Student: What is the target, and how does the starting design sit on it?

The target sequence: MGSTSWWSTPASGSSLQKFHESTTERYRAVMATNVDGAFFTMRETSRVLVEQGTGGSMIVTSSLGALQGAGRNQPYVASKAAVLALANGCAVEFARHRIRVNSVLPGRIATDMTGPLQESDVFNSNVIGRVPLGRWGTPEDFEGIAVYLASDASSFQTGSTTLIDGGYSMF

The starting minibinder: MSEEEEREDQEAIRRAAEAQREALERRGIPKAVFVIRDEDGGIPTVIIAVPGEPSPERIRRAVAEALAQ

In silico complex, binder last:
Amino acid sequence: MGSTSWWSTPASGSSLQKFHESTTERYRAVMATNVDGAFFTMRETSRVLVEQGTGGSMIVTSSLGALQGAGRNQPYVASKAAVLALANGCAVEFARHRIRVNSVLPGRIATDMTGPLQESDVFNSNVIGRVPLGRWGTPEDFEGIAVYLASDASSFQTGSTTLIDGGYSMF
Amino acid sequence: MSEEEEREDQEAIRRAAEAQREALERRGIPKAVFVIRDEDGGIPTVIIAVPGEPSPERIRRAVAEALAQ
Repeated sequence: MGSTSWWSTPASGSSLQKFHESTTERYRAVMATNVDGAFFTMRETSRVLVEQGTGGSMIVTSSLGALQGAGRNQPYVASKAAVLALANGCAVEFARHRIRVNSVLPGRIATDMTGPLQESDVFNSNVIGRVPLGRWGTPEDFEGIAVYLASDASSFQTGSTTLIDGGYSMF
Repeated sequence: MSEEEEREDQEAIRRAAEAQREALERRGIPKAVFVIRDEDGGIPTVIIAVPGEPSPERIRRAVAEALAQ
């Protein structure tokens, strides 16, 4: 199955709004989509896992913005924080069903690093200077956490939030 | 937040989640993968559900039905 076919290309227009110019309509649309989607996904997943009686593991990968402030995007930031709260509540409630729920927040990951050097060199310099490990993350940095959280190696871990960001958020 | 920072966040989540899914697939670990994002390309949330017994199809069906309502 083609792995990238399930992603849509992000819209080229900006969804960012100064907070005092944000509309109620935009706020409600973002909250309803992102929070409702996470709620329904977690609810239905837990219904199946509880009915099966076989345990399970949910891995929630979301934005580092759920823990940090970001201007001009407060509705998204609030929705990402709400998703973590849902995940943690599910972790507590479903532990007795042997269902673990853990979240992963990635830092900056190299995107299109094969392009020309001009803008990429400047932006790379600015980002790397704020990452204590001194480099962009790579997709490979996130493979081990998924295998770990999916397996019995993490059997005592639920309700956790793991930052894999090279130290960015602590700097 | 700038537009560039928003795109970088979207890409970070996409690439991390793809790597997670592929690592589980290479190891034969059954999973259901759900991508939650708004219609205008906002920052997604990805949920990977790994059942204790291999029945990710039941999870996929139940979630799809709920989201269609």

Tutor: The target is an SDR family NAD(P)-dependent oxidoreductase from Rhodococcus. Every structure and binding effect we discuss is computed, not measured.

The 69-residue binder pairs its second strand with a target strand, through backbone hydrogen bonds from Val46, Ile48 and Val50 to target Thr61, Ile59 and Ser57. Its first helix lies across target Ile109, Phe142 and Ala146, and its second follows the target helix around Thr45.

Student: How does Leu24Glu/Arg37Asn in the binder look for binding?

Tutor: Poor; predicted binding deteriorates sharply, with no reliable placement. In the first helix, Leu24 covers target Ala146 and Val147, whereas Arg37 in the first strand only grazes the target. Charge on that nonpolar patch is the likelier problem, though neither change is isolated.

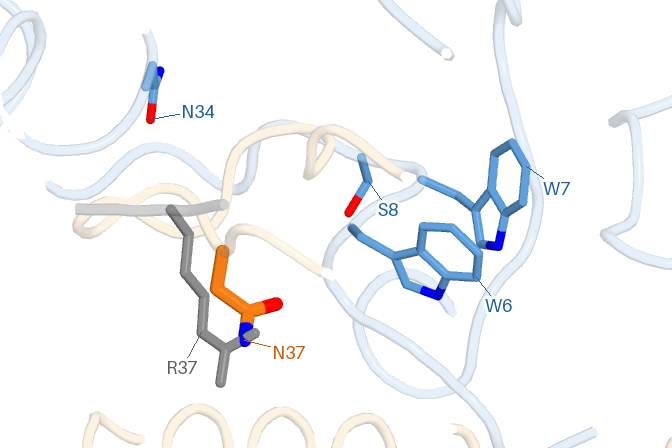
Arg37Asn near target Trp6 and Asn34, with the old side chain gray, the new one orange and target residues blue. In every panel, a dashed line is a polar contact in that particular model; only those that persist from model to model count as bonds in the text.

Student: Is Arg21Phe/Pro44Tyr better, worse or the same as the parent sequence?

Tutor: Far worse, by prediction, and its position is uncertain. The parent's helical Arg21 rests on target Trp6, and Pro44 in the second strand bonds through its backbone to target Lys80. Either aromatic ring might be hard to accommodate.

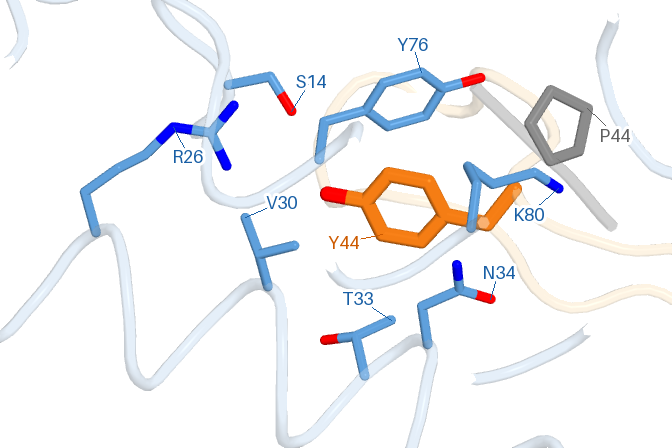
Pro44Tyr with target Asn34, Tyr76 and Lys80.

Student: Would Ala23Met/Ala49Pro be preferred over the parent sequence?

Tutor: No, the parent is predicted to bind far better; the mutant has no dependable pose. Ala23 touches target Glu143, and Ala49 sits within the pairing strand. Proline lacks an amide hydrogen and could distort that strand, although methionine's bulk may contribute.

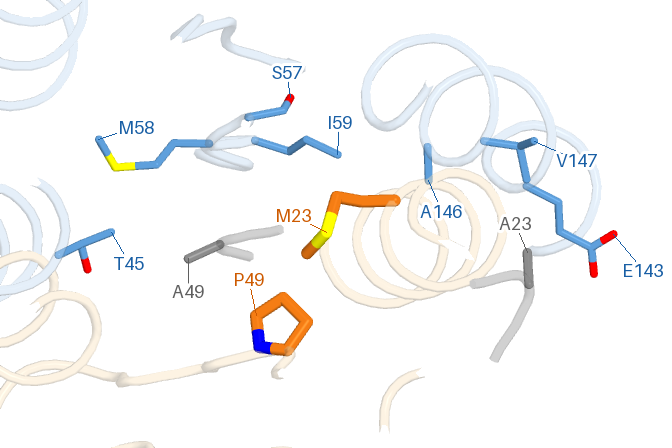
Ala23Met/Ala49Pro laid onto the earlier pose, near target Met58 and Glu143.

Student: What does Gln20Tyr/Arg58Glu do to affinity?

Tutor: It greatly reduces predicted affinity, leaving no convincing complex. Gln20 hydrogen-bonds to target Thr61 beside Phe142, while Arg58 in the second helix pairs with target Glu51. Tyrosine may crowd the first site, and glutamate may be repelled at the second.

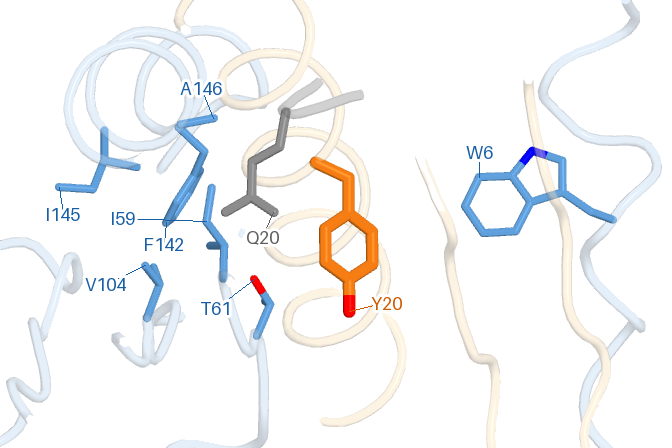
Gln20Tyr laid onto the earlier pose, among target Thr61, Phe142 and Ala146.

Student: How is binding affected by Glu8Asp/Arg15Tyr?

Tutor: Hardly at all, in the prediction. Both lie in the first helix. Asp8 preserves the salt bridge to target Arg108, and Tyr15 keeps arginine's contacts with target Thr111 and Pro139, adding Ile109. Meanwhile, binder Glu11 leaves target Thr111.

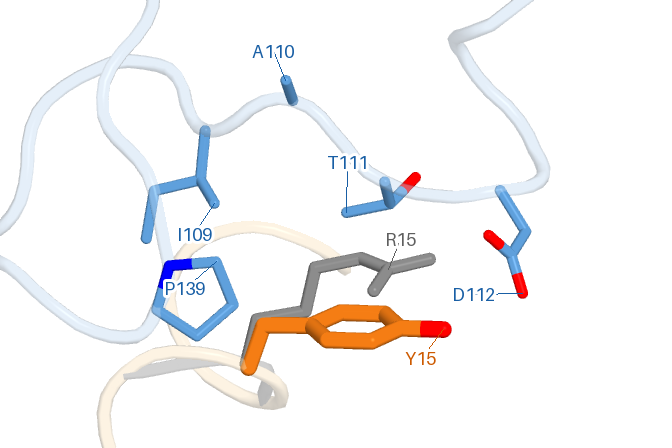
Arg15Tyr beside target Ile109, Thr111 and Pro139.

Student: How does Ile48Val look?

Tutor: Poor; modelled binding deteriorates. The backbone bond to target Ile59 survives, but binder Thr45 loses its bond to target Ser62, while Ile43 gains contact with target Ser63. The smaller side chain may support the strand less well.

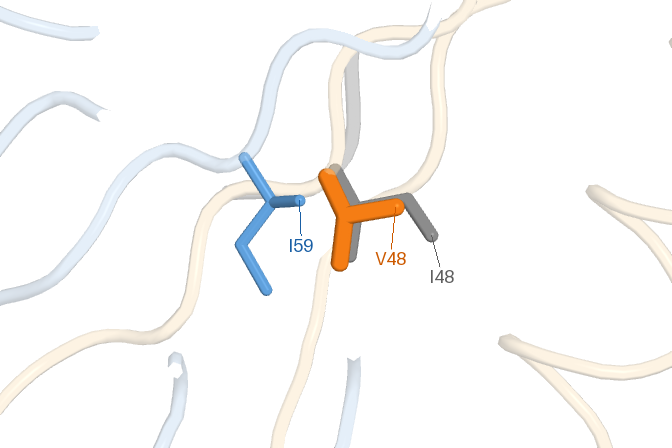
Ile48Val beside target Ile59.

Student: Is Asp40Glu better, worse or the same?

Tutor: About the same in predicted binding. Asp40, in a loop, only brushes target Ala11; the longer glutamate forms a salt bridge with target Arg26. Competition from water may make that pair worth little.

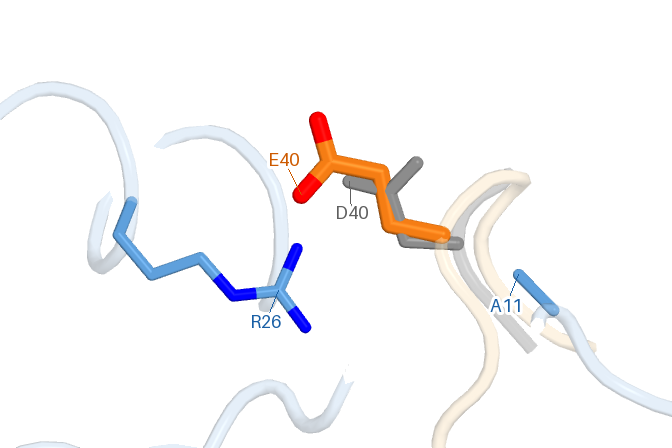
Asp40Glu with target Ala11 and Arg26.

Student: Would Glu11Arg/Ile48Asp be preferred?

Tutor: No, the parent sequence is expected to bind far better. Glu11 contacts target Thr111, but Arg11 merely skims target Met113. Asp48 loses the backbone bond to target Ile59, and the binder shifts. Aspartate generally suits strands poorly, which may explain this, though both changes could matter.

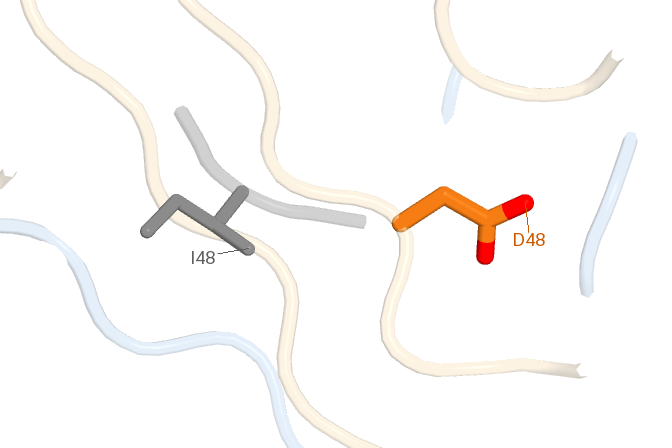
Ile48Asp, with the old binder laid onto the new pose and no target residue close enough to draw.

Student: What does Gly52Met do to affinity?

Tutor: It reduces predicted affinity. Met52 retains the loop's backbone bond to target Gly55 and adds packing from target Thr54 to Gly56, so contacts don't explain the loss. Perhaps the loop needs glycine's flexibility.

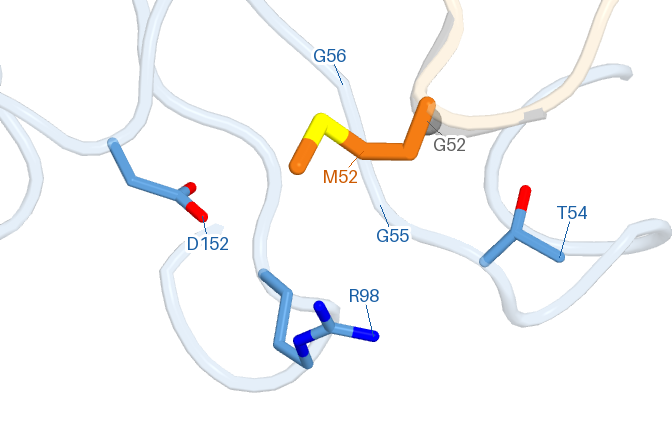
Gly52Met against target Thr54, Gly55 and Gly56.

Student: How is binding affected by Asp9Glu/Leu67Asn?

Tutor: Positively, by prediction, so this mutant becomes the parent sequence. In the first helix, Asp9 scarcely reaches target Ser63, whereas Glu9 hydrogen-bonds to it. In the second, position 67 trades target Phe40 for target Met1. Binder Pro44 also loses its bond to target Lys80. Glutamate's reach plausibly helps, but the credit can't be separated.

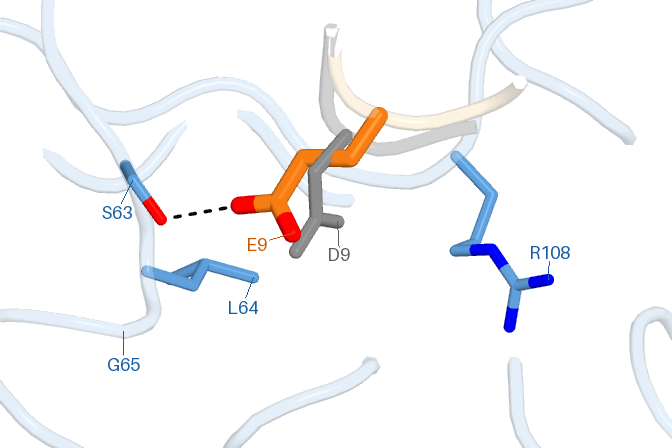
Asp9Glu near target Ser63 and Arg108.

Student: How does Arg21Met look?

Tutor: Unremarkable, with predicted binding about unchanged. Arg21 only grazes target Trp6 in this parent. Methionine settles against that ring while binder Glu18 leaves it, possibly an even trade.

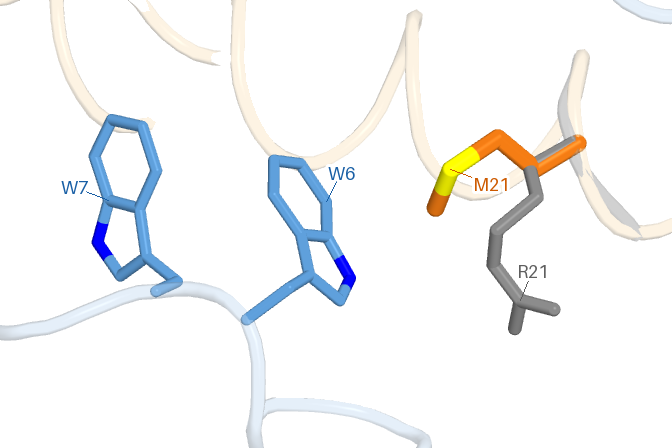
Arg21Met beside target Trp6 and Trp7.

Student: Is Phe34Leu better, worse or the same?

Tutor: Much the same, as modelled. Leucine in the first strand meets target Thr41 as phenylalanine does, suggesting the ring is dispensable. Elsewhere, contacts with target Tyr76 are both gained and lost.

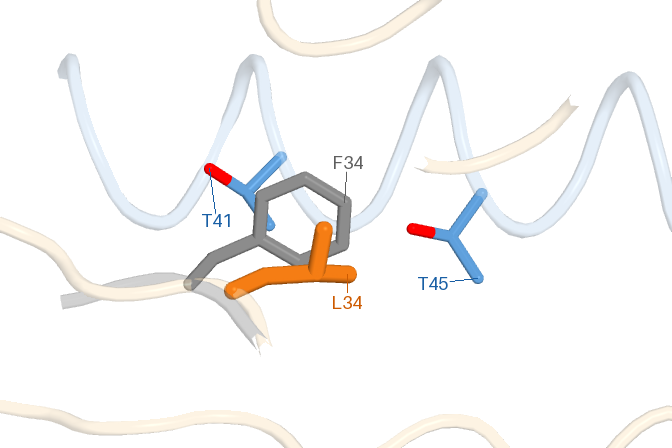
Phe34Leu near target Thr41 and Thr45.

Student: Would Thr45Asp/Asn67Leu be preferred?

Tutor: No, predictions strongly favor the parent sequence and cannot place this mutant reliably. Thr45 hydrogen-bonds to target Ser62 and Lys80, and Asn67 touches target Met1. Because the starting design accommodates Leu67, suspicion falls on aspartate in the pairing strand, despite the nearby lysine.

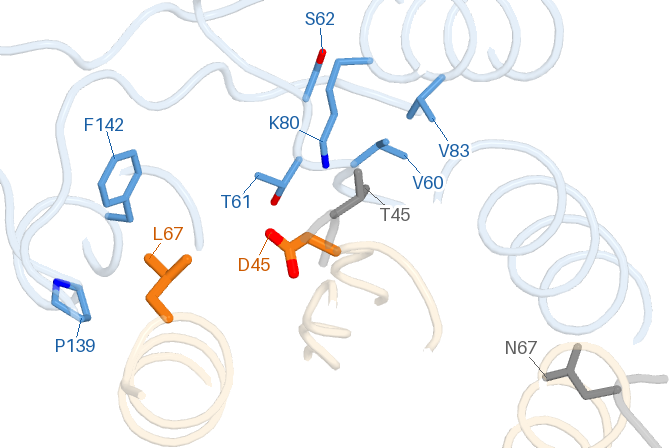
Thr45Asp/Asn67Leu with target Ser62, Lys80 and Phe142.

Student: What does Phe34Lys/Ala66Val do to affinity?

Tutor: It leaves predicted affinity about level. Lys34 still meets target Thr41, presumably through its hydrocarbon stem. Position 66 exchanges contact with target Glu44 for a faint touch on target Thr45. Binder Arg58 loses its salt bridge to target Glu51, so that pair seems inessential.

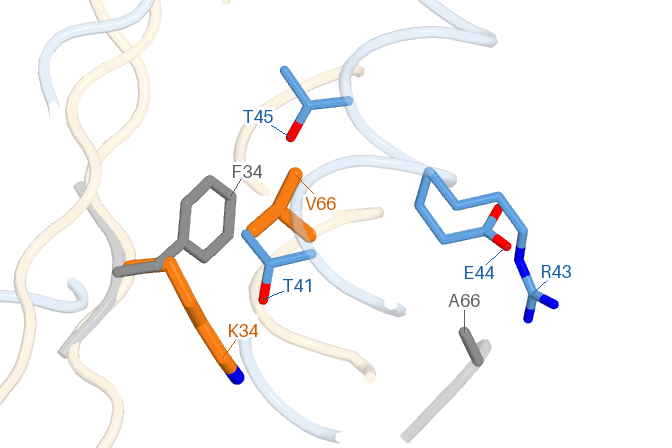
Phe34Lys/Ala66Val along target Thr41, Glu44 and Thr45.

Student: How is binding affected by Glu18Asp/Gln20Ile?

Tutor: Negatively, in the prediction. The shorter Asp18 loses target Trp6. Ile20 contacts target Ile59 and Ala146 but gives up target Phe142 and the hydrogen bond to target Thr61. Both mutants replacing Gln20 suffer, hinting that its amide matters, though each has another change.

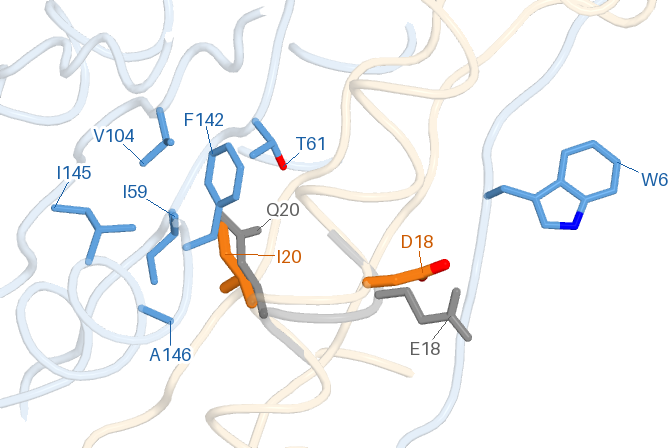
Glu18Asp/Gln20Ile near target Trp6, Ile59, Thr61 and Ala146.

Student: How does Asp40Leu look?

Tutor: Unremarkable; computed binding barely moves. A backbone bond to target Ser12 gives way to packing against target Arg26. With glutamate also making little difference, this loop position appears permissive.

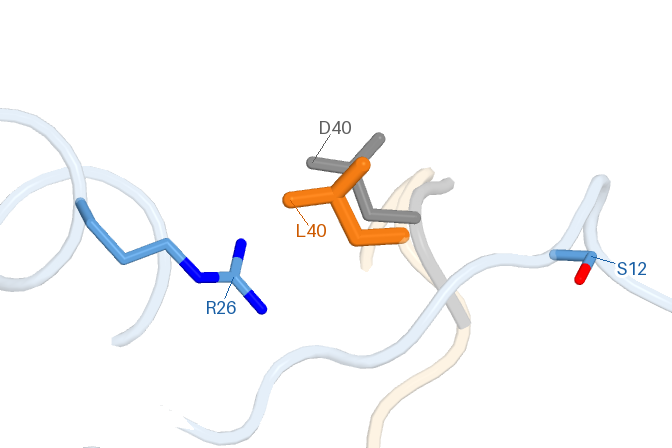
Asp40Leu with target Ser12 and Arg26.

Student: Is Leu24Glu/Phe34Met better, worse or the same?

Tutor: Far worse in predicted binding, with no trustworthy pose. Position 34, against target Thr41, tolerates leucine and lysine, while Leu24Glu now features in two severe losses. That points to charge against target Ala146 and Val147.

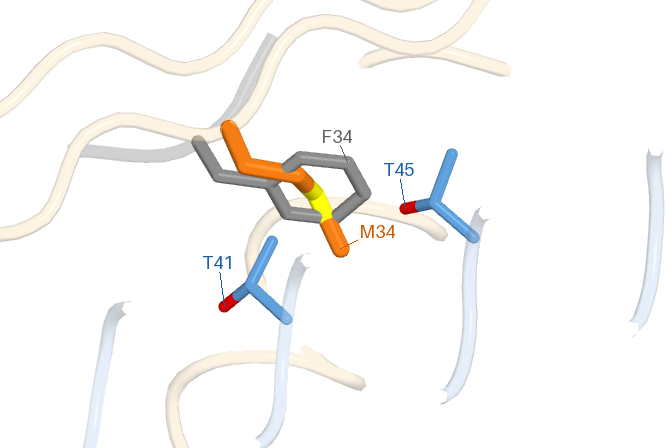
Phe34Met with target Thr41 and Thr45.

Student: Would Pro44Val be preferred?

Tutor: Yes, it is predicted to bind better and is carried forward. In the parent sequence, Pro44 only brushes target Thr61, Ser62 and Lys80. Val44 rests against target Asn34 and restores the backbone bond to target Lys80. Valine favors strands, and its compactness may matter, since the mutant containing Tyr44 fares badly.

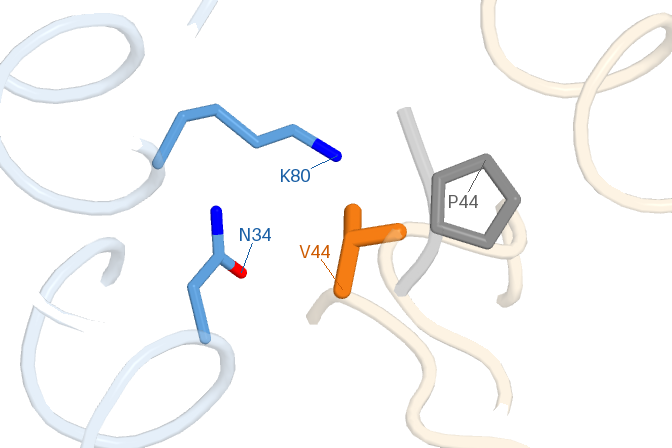
Pro44Val with target Asn34 and Lys80.

Student: Which design comes out best overall?

Tutor: Asp9Glu/Pro44Val/Leu67Asn, which has a confidently modelled interface and is predicted to bind far better than the start.

Its sequence: MSEEEEREEQEAIRRAAEAQREALERRGIPKAVFVIRDEDGGIVTVIIAVPGEPSPERIRRAVAEANAQ

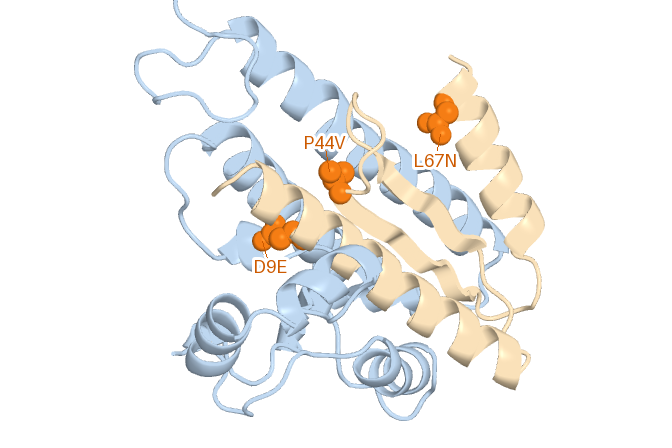
The final complex, with the target pale blue, the binder pale orange and the Asp9Glu/Pro44Val/Leu67Asn side chains as orange spheres.

Student: What does this target want from a binder?

Tutor: The predictions favor backbone pairing through binder positions 46, 48 and 50, with compact valine at 44, isoleucine at 48 and glycine at 52. Paired changes suggest keeping nonpolar Leu24 against target Ala146 and Val147, and neutral hydrogen-bonding side chains at binder 20 and 45. Glu9, reaching target Ser63, is favored together with Asn67.

Binder positions 34 and 40 tolerate variety, and extra contacts alone need not improve predicted binding. The predictions disfavor mutants with acidic residues at 24, 45 or 48, proline at 49, or tyrosine at 20 or 44, although each of those comes with a second change.